# Designing a minibinder against a Solanaceae ubiquitin-like protein

A phenylalanine on a β-strand marks this site on a ubiquitin-like domain-containing protein from Solanaceae. Together with a valine and a tryptophan from a neighbouring helix, it forms a hydrophobic patch with charged residues around it. Every structure and change in binding described here comes from computer prediction, and none from experiment.

Target sequence: MAGGPRIRIKVESPTSKFYTEVRGNSTVKELMKIIIKVWGDEYMSVYHKSTKMKSDQPLSAYHIKDGSIVKIKIFAEPPDEPPQRPTWTRQPLASGHST

Starting binder sequence: SAEEIIKDFIRLRDKDAKENAAKALIEFRRKLEKAAKNPDDINKIFSVLLKLKNKASDEQLAFIARILLRRARKYKSLAPLREKIEELLREIQ

Predicted structure:
Amino acid sequence: MAGGPRIRIKVESPTSKFYTEVRGNSTVKELMKIIIKVWGDEYMSVYHKSTKMKSDQPLSAYHIKDGSIVKIKIFAEPPDEPPQRPTWTRQPLASGHST
Amino acid sequence: SAEEIIKDFIRLRDKDAKENAAKALIEFRRKLEKAAKNPDDINKIFSVLLKLKNKASDEQLAFIARILLRRARKYKSLAPLREKIEELLREIQ
Repeated sequence: MAGGPRIRIKVESPTSKFYTEVRGNSTVKELMKIIIKVWGDEYMSVYHKSTKMKSDQPLSAYHIKDGSIVKIKIFAEPPDEPPQRPTWTRQPLASGHST
Repeated sequence: SAEEIIKDFIRLRDKDAKENAAKALIEFRRKLEKAAKNPDDINKIFSVLLKLKNKASDEQLAFIARILLRRARKYKSLAPLREKIEELLREIQ
């Protein structure tokens, strides 16, 4: 119930890292917004100890504490799950067509 | 100006990066993106980055370069710039 103290966590991608403060009861979605603001990538999956975290869950559900490391995977295009409305209408099917 | 924005970021040093890294990075990204509105500005910012290359840490260079690379991907005319940015990133890492 009481607002816990802020914790410091490390966010890692394959090529970079940064540290951020969050509250232990912050949601994964709130953390993802910070990551987007820092790195700008919209398509990511976030992990703690190989567990993929769901955006609507609190960080505490994944036992994230001070000093924890959250790893991300960044995708150039949407993951297999449909994350949003389709926006891809730019390119028709191009070269590299298989038959 | 983009040069002043980058110089101010370089001055932040490791102290600020350790204590409040997300806030500082977010503010810098916002300023840089506001300056990087079009292909000409993106090219100019990269030129400034190269001019200040020896004054920035590898981590600072990579952060700026990735912002520019993402912005440059929006424009087909910037493919040569994207190649140069990717080359810089390979040299750092």

The binder is a helical protein of 93 residues. At the start, its second helix sets Ala22 against target Phe18 and Thr20, Leu25 against Phe18 and Val38, Ile26 against Lys37 and Val38, and Arg29 against Val38 and Trp39. From its fourth helix, Phe63 meets target Val38 and Trp39, Arg66 reaches Thr15, and Arg70 engages Gly40 and Asp41. Binder Gln93 also rests on Thr15.

All substitutions are in the binder. Each variant is built on and compared with the baseline, the best design up to that point.

## The second helix and the loop before it

With Glu19→Phe/Ala21→Asp, predicted affinity rises. Ala21 only grazes target Tyr19, whereas Asp21 forms a salt bridge with target Arg8, and the pose shifts. Position 19 goes from brushing target Glu21 to having no stable contact. The new charge pair is the likeliest explanation, though the substitutions are not tested separately. This variant becomes the baseline.

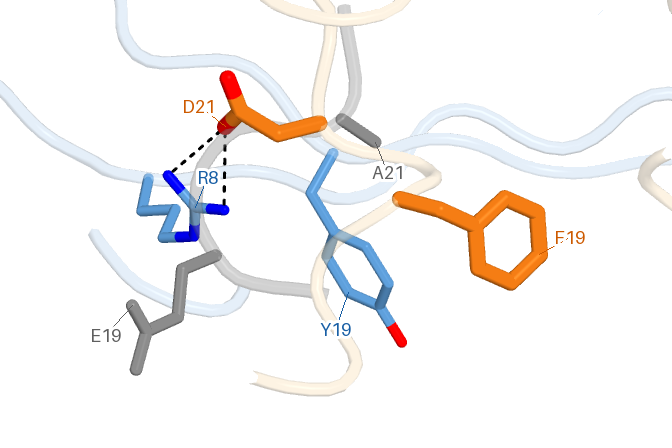
Ala21→Asp and Glu19→Phe near target Arg8 and Tyr19, with the old binder laid onto the new pose, old side chains in gray, new ones in orange and target residues in blue. Each close-up shows one of several predicted models, with close polar atoms joined by dashes; the text follows the consensus of the predictions, so the two can differ.

Ile26→Tyr/Gln93→Met is much less likely to bind, by the model. Ile26 lies against target Lys37 and Val38; in a shifted pose, Tyr26 keeps only Lys37. The bulky ring may fit this helix surface poorly. Gln93, which in this baseline just brushes target Trp88, gives way to a methionine with no lasting contact.

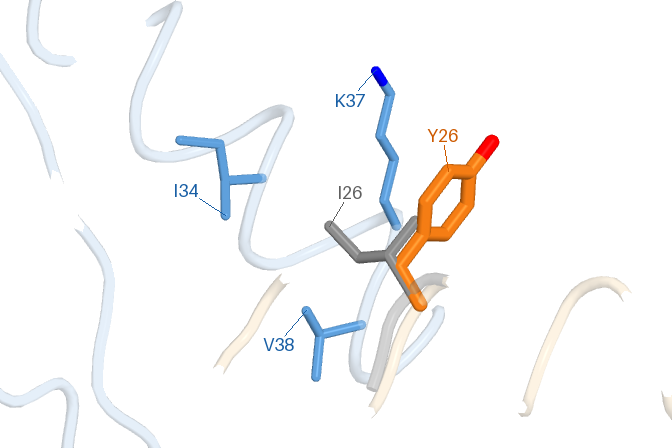
Ile26→Tyr beside target Ile34, Lys37 and Val38.

Predicted affinity falls sharply for Ala22→Leu/Glu86→Asn, and the model cannot place the binder reliably. Glu86 has no regular target contact. Ala22, however, sits against target Phe18 and Thr20 while its backbone hydrogen-bonds to that of Tyr19. So close an approach probably leaves too little room for leucine.

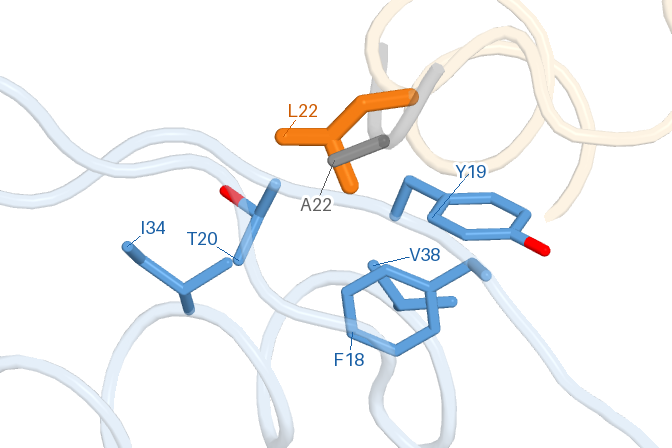
Ala22→Leu among target Phe18, Tyr19, Thr20, Ile34 and Val38.

Ile26→Gln/Arg66→Glu brings a large fall in predicted affinity, with no dependable pose. Glutamine puts a polar amide where isoleucine covers target Val38 and Lys37, which plausibly weakens the packing. Arg66 only skims target Trp88 in the baseline, but its charge reversal may also contribute.

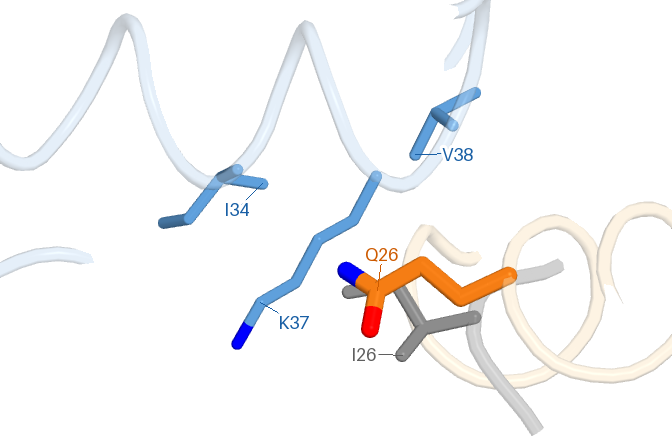
Ile26→Gln next to target Ile34, Lys37 and Val38.

By the model, Asp21→Ile/Ala22→Gly is far less likely to bind. Its placement is too uncertain to read contacts from. Isoleucine cannot replace the salt bridge to target Arg8, and glycine removes the methyl group that meets Phe18 and Thr20 while making the backbone more flexible. Either change could be responsible.

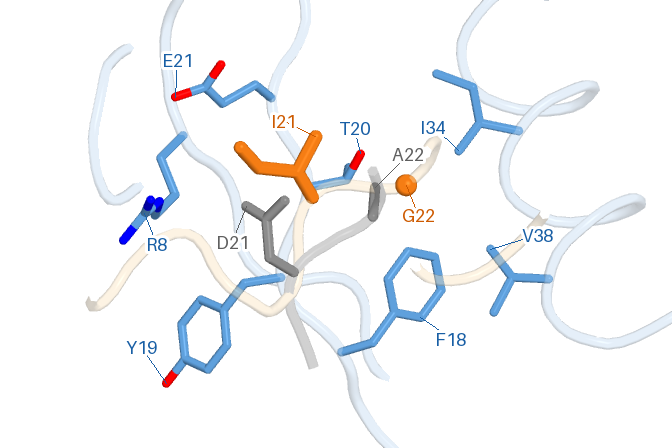
Asp21→Ile and Ala22→Gly with target Arg8, Phe18, Tyr19 and Thr20.

## The target's strand and the rim of the site

Ala17→Pro/Ile92→Ala raises predicted affinity. Neither position holds a stable target contact before or after, the pose shifts, and binder Asn20 stops packing against target Tyr19. Proline might stiffen the loop, but the contacts do not explain the gain. Both substitutions enter the baseline.

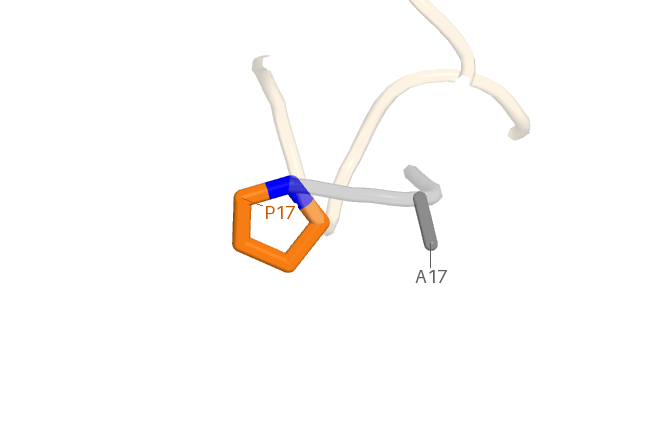
Ala17→Pro, with no target residue near enough to be drawn.

The Asn20→Arg/Glu59→Phe variant is more likely to bind, by the model. Asn20 touches target Phe18 and shares a backbone hydrogen bond with Tyr19. Arg20 keeps that bond, lies along target Lys17 and Tyr19, and adds a hydrogen bond to the Lys17 backbone. Its long side chain seems well suited to providing both packing and a donor here.

Meanwhile, Phe59 gives up the salt bridge between Glu59 and target Lys17 and only grazes Ser16 and Lys17. Binder Gln93 gains a hydrogen bond to target Thr15. The pair is carried forward as the new baseline.

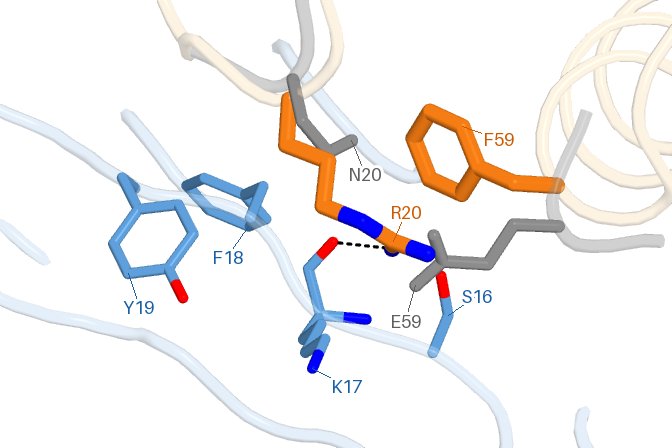
Asn20→Arg and Glu59→Phe along target Ser16, Lys17, Phe18 and Tyr19.

For Asp21→Glu/Arg70→Tyr, predicted affinity drops steeply. The binder takes a different pose, in which its Glu21 has no stable contact despite keeping the negative charge. Arg70 packs against target Gly40 and Asp41, hydrogen-bonds to the Asp41 backbone and pairs with Glu42. Tyr70 instead rests on target Glu42, Tyr43, Pro78 and Pro79. Losing the salt bridges at both ends of the site probably outweighs this new packing.

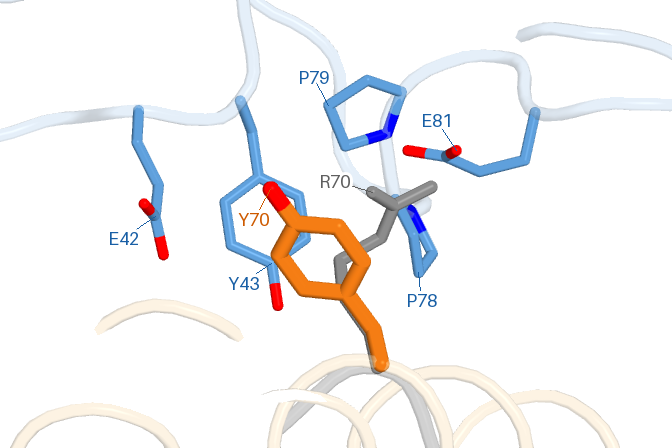
Arg70→Tyr near target Glu42, Tyr43, Pro78 and Pro79, with the old binder laid onto the new pose.

Asp21→Phe/Arg73→His lowers predicted affinity substantially. Phe21 spreads over target Arg8, Tyr19, Thr20 and Glu21 but cannot form the salt bridge, and position 73 stays out of regular contact. Binder Arg20 and Gln93 lose their hydrogen bonds to the Lys17 backbone and Thr15. Like charges also draw close: binder Arg20 to target Lys17, and binder Arg30 to target Lys37. Added surface appears to be a poor trade for well-matched polar contacts.

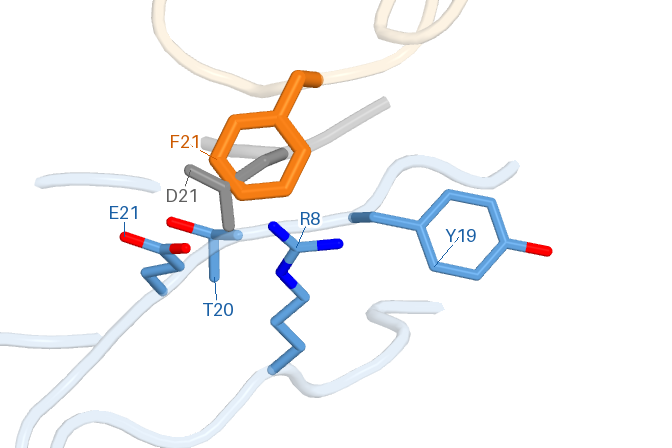
Asp21→Phe with target Arg8, Tyr19, Thr20 and Glu21.

Arg20→Tyr/Asp21→Met leaves the binder much less likely to bind, by the model. Tyr20 retains the packing and backbone bond with target Tyr19 but loses Lys17. Met21 covers the same target residues that Phe21 does, again without a salt bridge, and the bond from binder Gln93 to target Thr15 disappears. This suggests that hydrophobic contact alone serves the loop poorly.

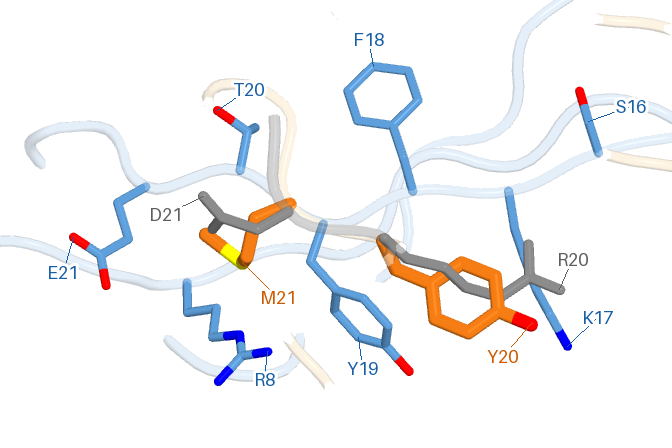
Arg20→Tyr and Asp21→Met beside target Arg8, Lys17, Tyr19 and Thr20.

A large fall in predicted affinity follows Arg20→Trp/Arg29→Ser, and no convincing pose emerges. In the baseline, these arginines hydrogen-bond to the target backbone at Lys17 and Val38, respectively. Rigid tryptophan is unlikely to reproduce the first bond, and serine is probably too short for the second.

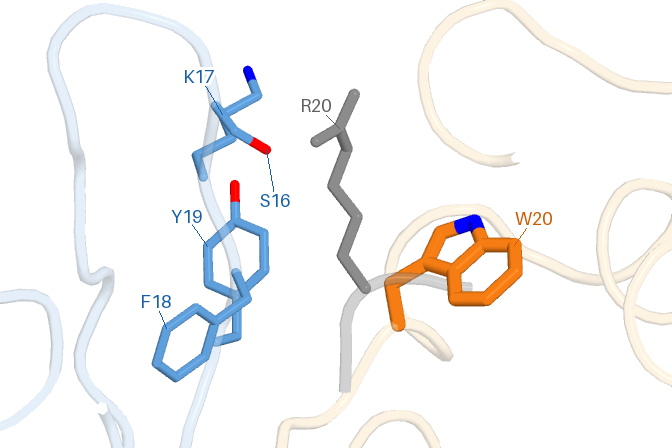
Arg20→Trp near target Ser16, Lys17, Phe18 and Tyr19, with the variant laid onto the earlier design's pose.

Under Arg20→Gly/Gln93→Ser, predicted affinity falls. Gly20 preserves the backbone bond with target Tyr19, which needs no side chain, but loses the packing on Lys17 and Tyr19 and the bond to the Lys17 backbone. Ser93 no longer holds target Thr15. The binder still docks, so these side chains seem to reinforce a pose that can form without them.

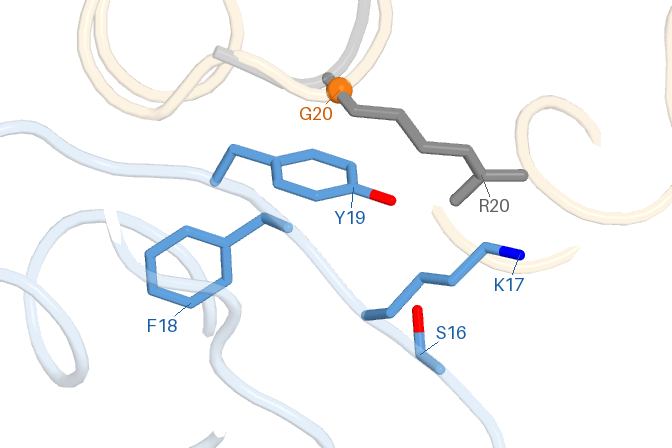
Arg20→Gly alongside target Ser16, Lys17, Phe18 and Tyr19.

## The hydrophobic patch and its neighbours

Ile26→Leu/Leu69→Met is less likely to bind, by the model. Leu26 still meets target Lys37 and Val38, and position 69 has no stable contact in either form, yet the pose shifts. Binder Leu25 leaves target Phe18 and Val38, and binder Arg29 moves its hydrogen bond from the Val38 backbone to that of Lys37. Binder Arg20 picks up Phe18 but nears the like charge of Lys17. Isoleucine's branching may help seat the helix, although Met69 could also act through the binder's fold.

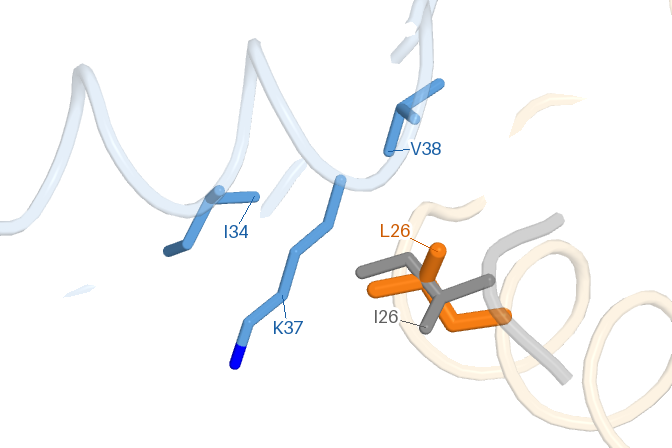
Ile26→Leu facing target Ile34, Lys37 and Val38.

Predicted affinity falls a long way with Ile26→Phe/Arg73→Ile, for which the model finds no reliable arrangement. Arg73 has no lasting target contact to lose, so suspicion rests on the ring that replaces Ile26 against target Lys37 and Val38. As with tyrosine, its shape may be the problem.

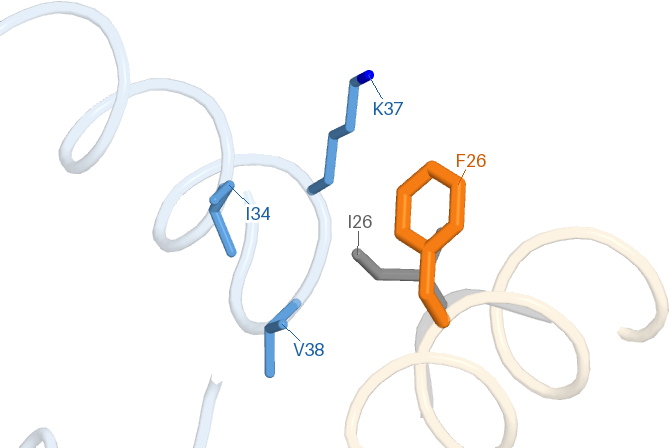
Ile26→Phe near target Ile34, Lys37 and Val38, with the variant laid onto the earlier design's pose.

The model rates Arg20→Gly/Ile26→Glu far less likely to bind. Beyond removing the side chain that holds target Lys17 and Tyr19, it puts a charge beside Val38, and the pose becomes uncertain. Glutamate might be expected to pair with target Lys37, but nothing here supports that. Since the earlier Gly20 variant still docks, Glu26 probably adds to the damage.

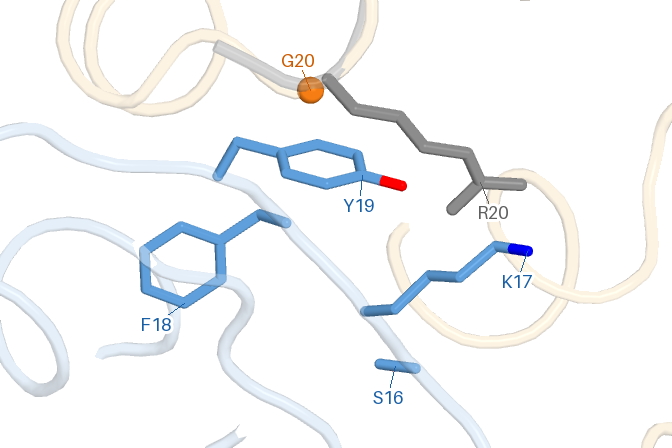
Arg20→Gly next to target Ser16, Lys17, Phe18 and Tyr19.

Arg20→Gly/Ala22→Glu sends predicted affinity sharply down, with no trustworthy pose. Glycine again forfeits the arginine's contacts along the target strand. Glutamate brings bulk and charge to the spot where Ala22 meets target Phe18 and Thr20, and could disturb the backbone pairing with Tyr19.

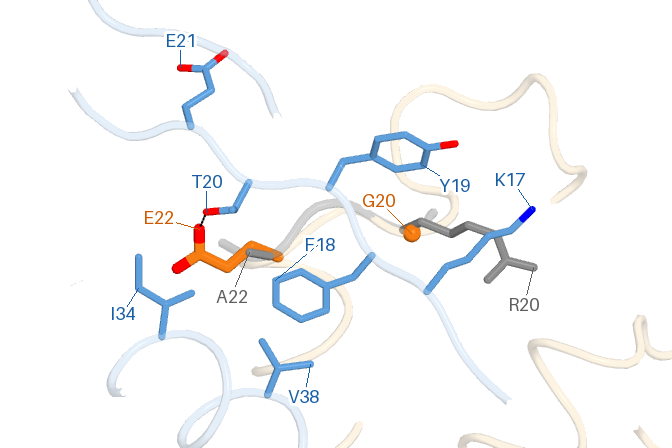
Arg20→Gly and Ala22→Glu with target Lys17, Phe18, Tyr19, Thr20 and Val38.

With Asp21→Glu/Ala22→Thr, binding is much less likely, by the model, and the binder's position is unresolved. The chemical changes are modest, but glutamate lengthens the partner of target Arg8, and threonine adds a branch against Phe18 and Thr20. Geometry seems to matter closely here, though the two effects cannot be separated.

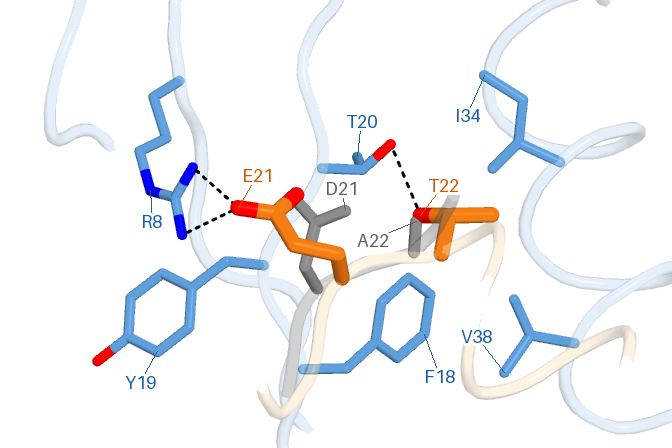
Asp21→Glu and Ala22→Thr near target Arg8, Phe18, Tyr19 and Thr20.

Ile26→Lys/Gln93→Leu cuts predicted affinity heavily and yields no reliable pose. Lysine replaces the hydrophobic contact with target Val38 and Lys37 with a charge that Lys37 would likely repel. Leucine, for its part, cannot make the side-chain hydrogen bond that Gln93 offers target Thr15.

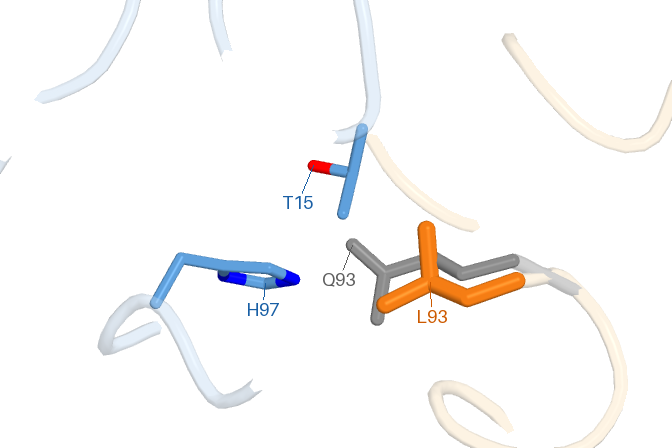
Gln93→Leu near target Thr15 and His97, with the variant laid onto the earlier design's pose.

Predicted affinity is far lower for Pro17→Ser/Leu25→Phe, whose docking is uncertain. Leu25 spans target Phe18 and Val38, where a larger ring may not fit. Pro17 only brushes target Arg8, but serine could loosen the loop leading to the strand contacts.

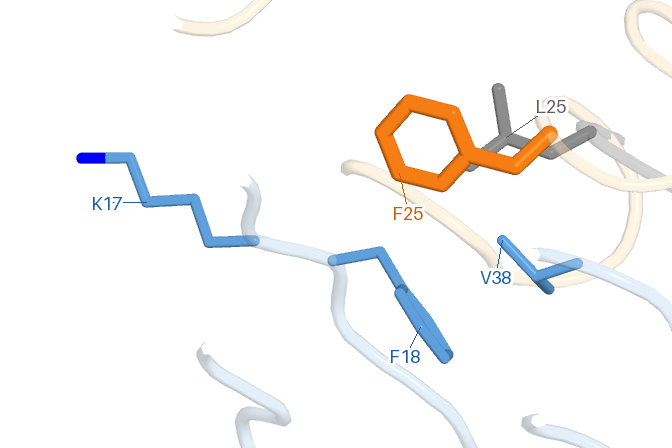
Leu25→Phe beside target Lys17, Phe18 and Val38.

## What the site asks of a binder

The best design is the baseline carrying Ala17→Pro/Glu19→Phe/Asn20→Arg/Ala21→Asp/Glu59→Phe/Ile92→Ala. By the model, it is far more likely to bind than the starting design, and its interface is predicted with confidence.

Final binder sequence: SAEEIIKDFIRLRDKDPKFRDAKALIEFRRKLEKAAKNPDDINKIFSVLLKLKNKASDFQLAFIARILLRRARKYKSLAPLREKIEELLREAQ

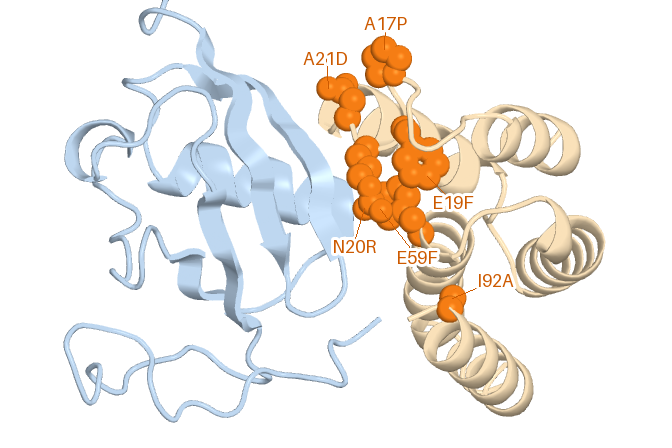
The whole final complex, with the target in pale blue, the binder in pale orange and side chains that differ from the start as orange spheres.

The predictions favor a binder that pairs its backbone with target Tyr19 through positions 20 and 22 and covers the patch formed by Phe18, Val38 and Trp39. That means a small alanine at 22 and aliphatic side chains on the same helix, leucine at 25 and isoleucine at 26. Binder Phe63, which is never varied, completes the cover over Val38 and Trp39.

Around the patch, they favor polar side chains of the right reach: aspartate at 21 for target Arg8, arginines at 20 and 29 for the backbone of Lys17 and Val38, arginine at 70 for Asp41 and Glu42, and glutamine at 93 for Thr15. Because substitutions come in pairs, each preference is an inference, firmest where several variants agree.

The predictions argue against glycine or anything larger than alanine at 22, aromatic rings at 25 or 26, and polar or charged groups at 26. They also disfavor trading the charged contacts at 20, 21 and 70 for hydrophobic bulk, or bringing positive charges close to those of target Lys17 and Lys37. Even Asp21→Glu and Ile26→Leu appear only in variants with lower predicted affinity, so similar chemistry is best paired with the same length and shape.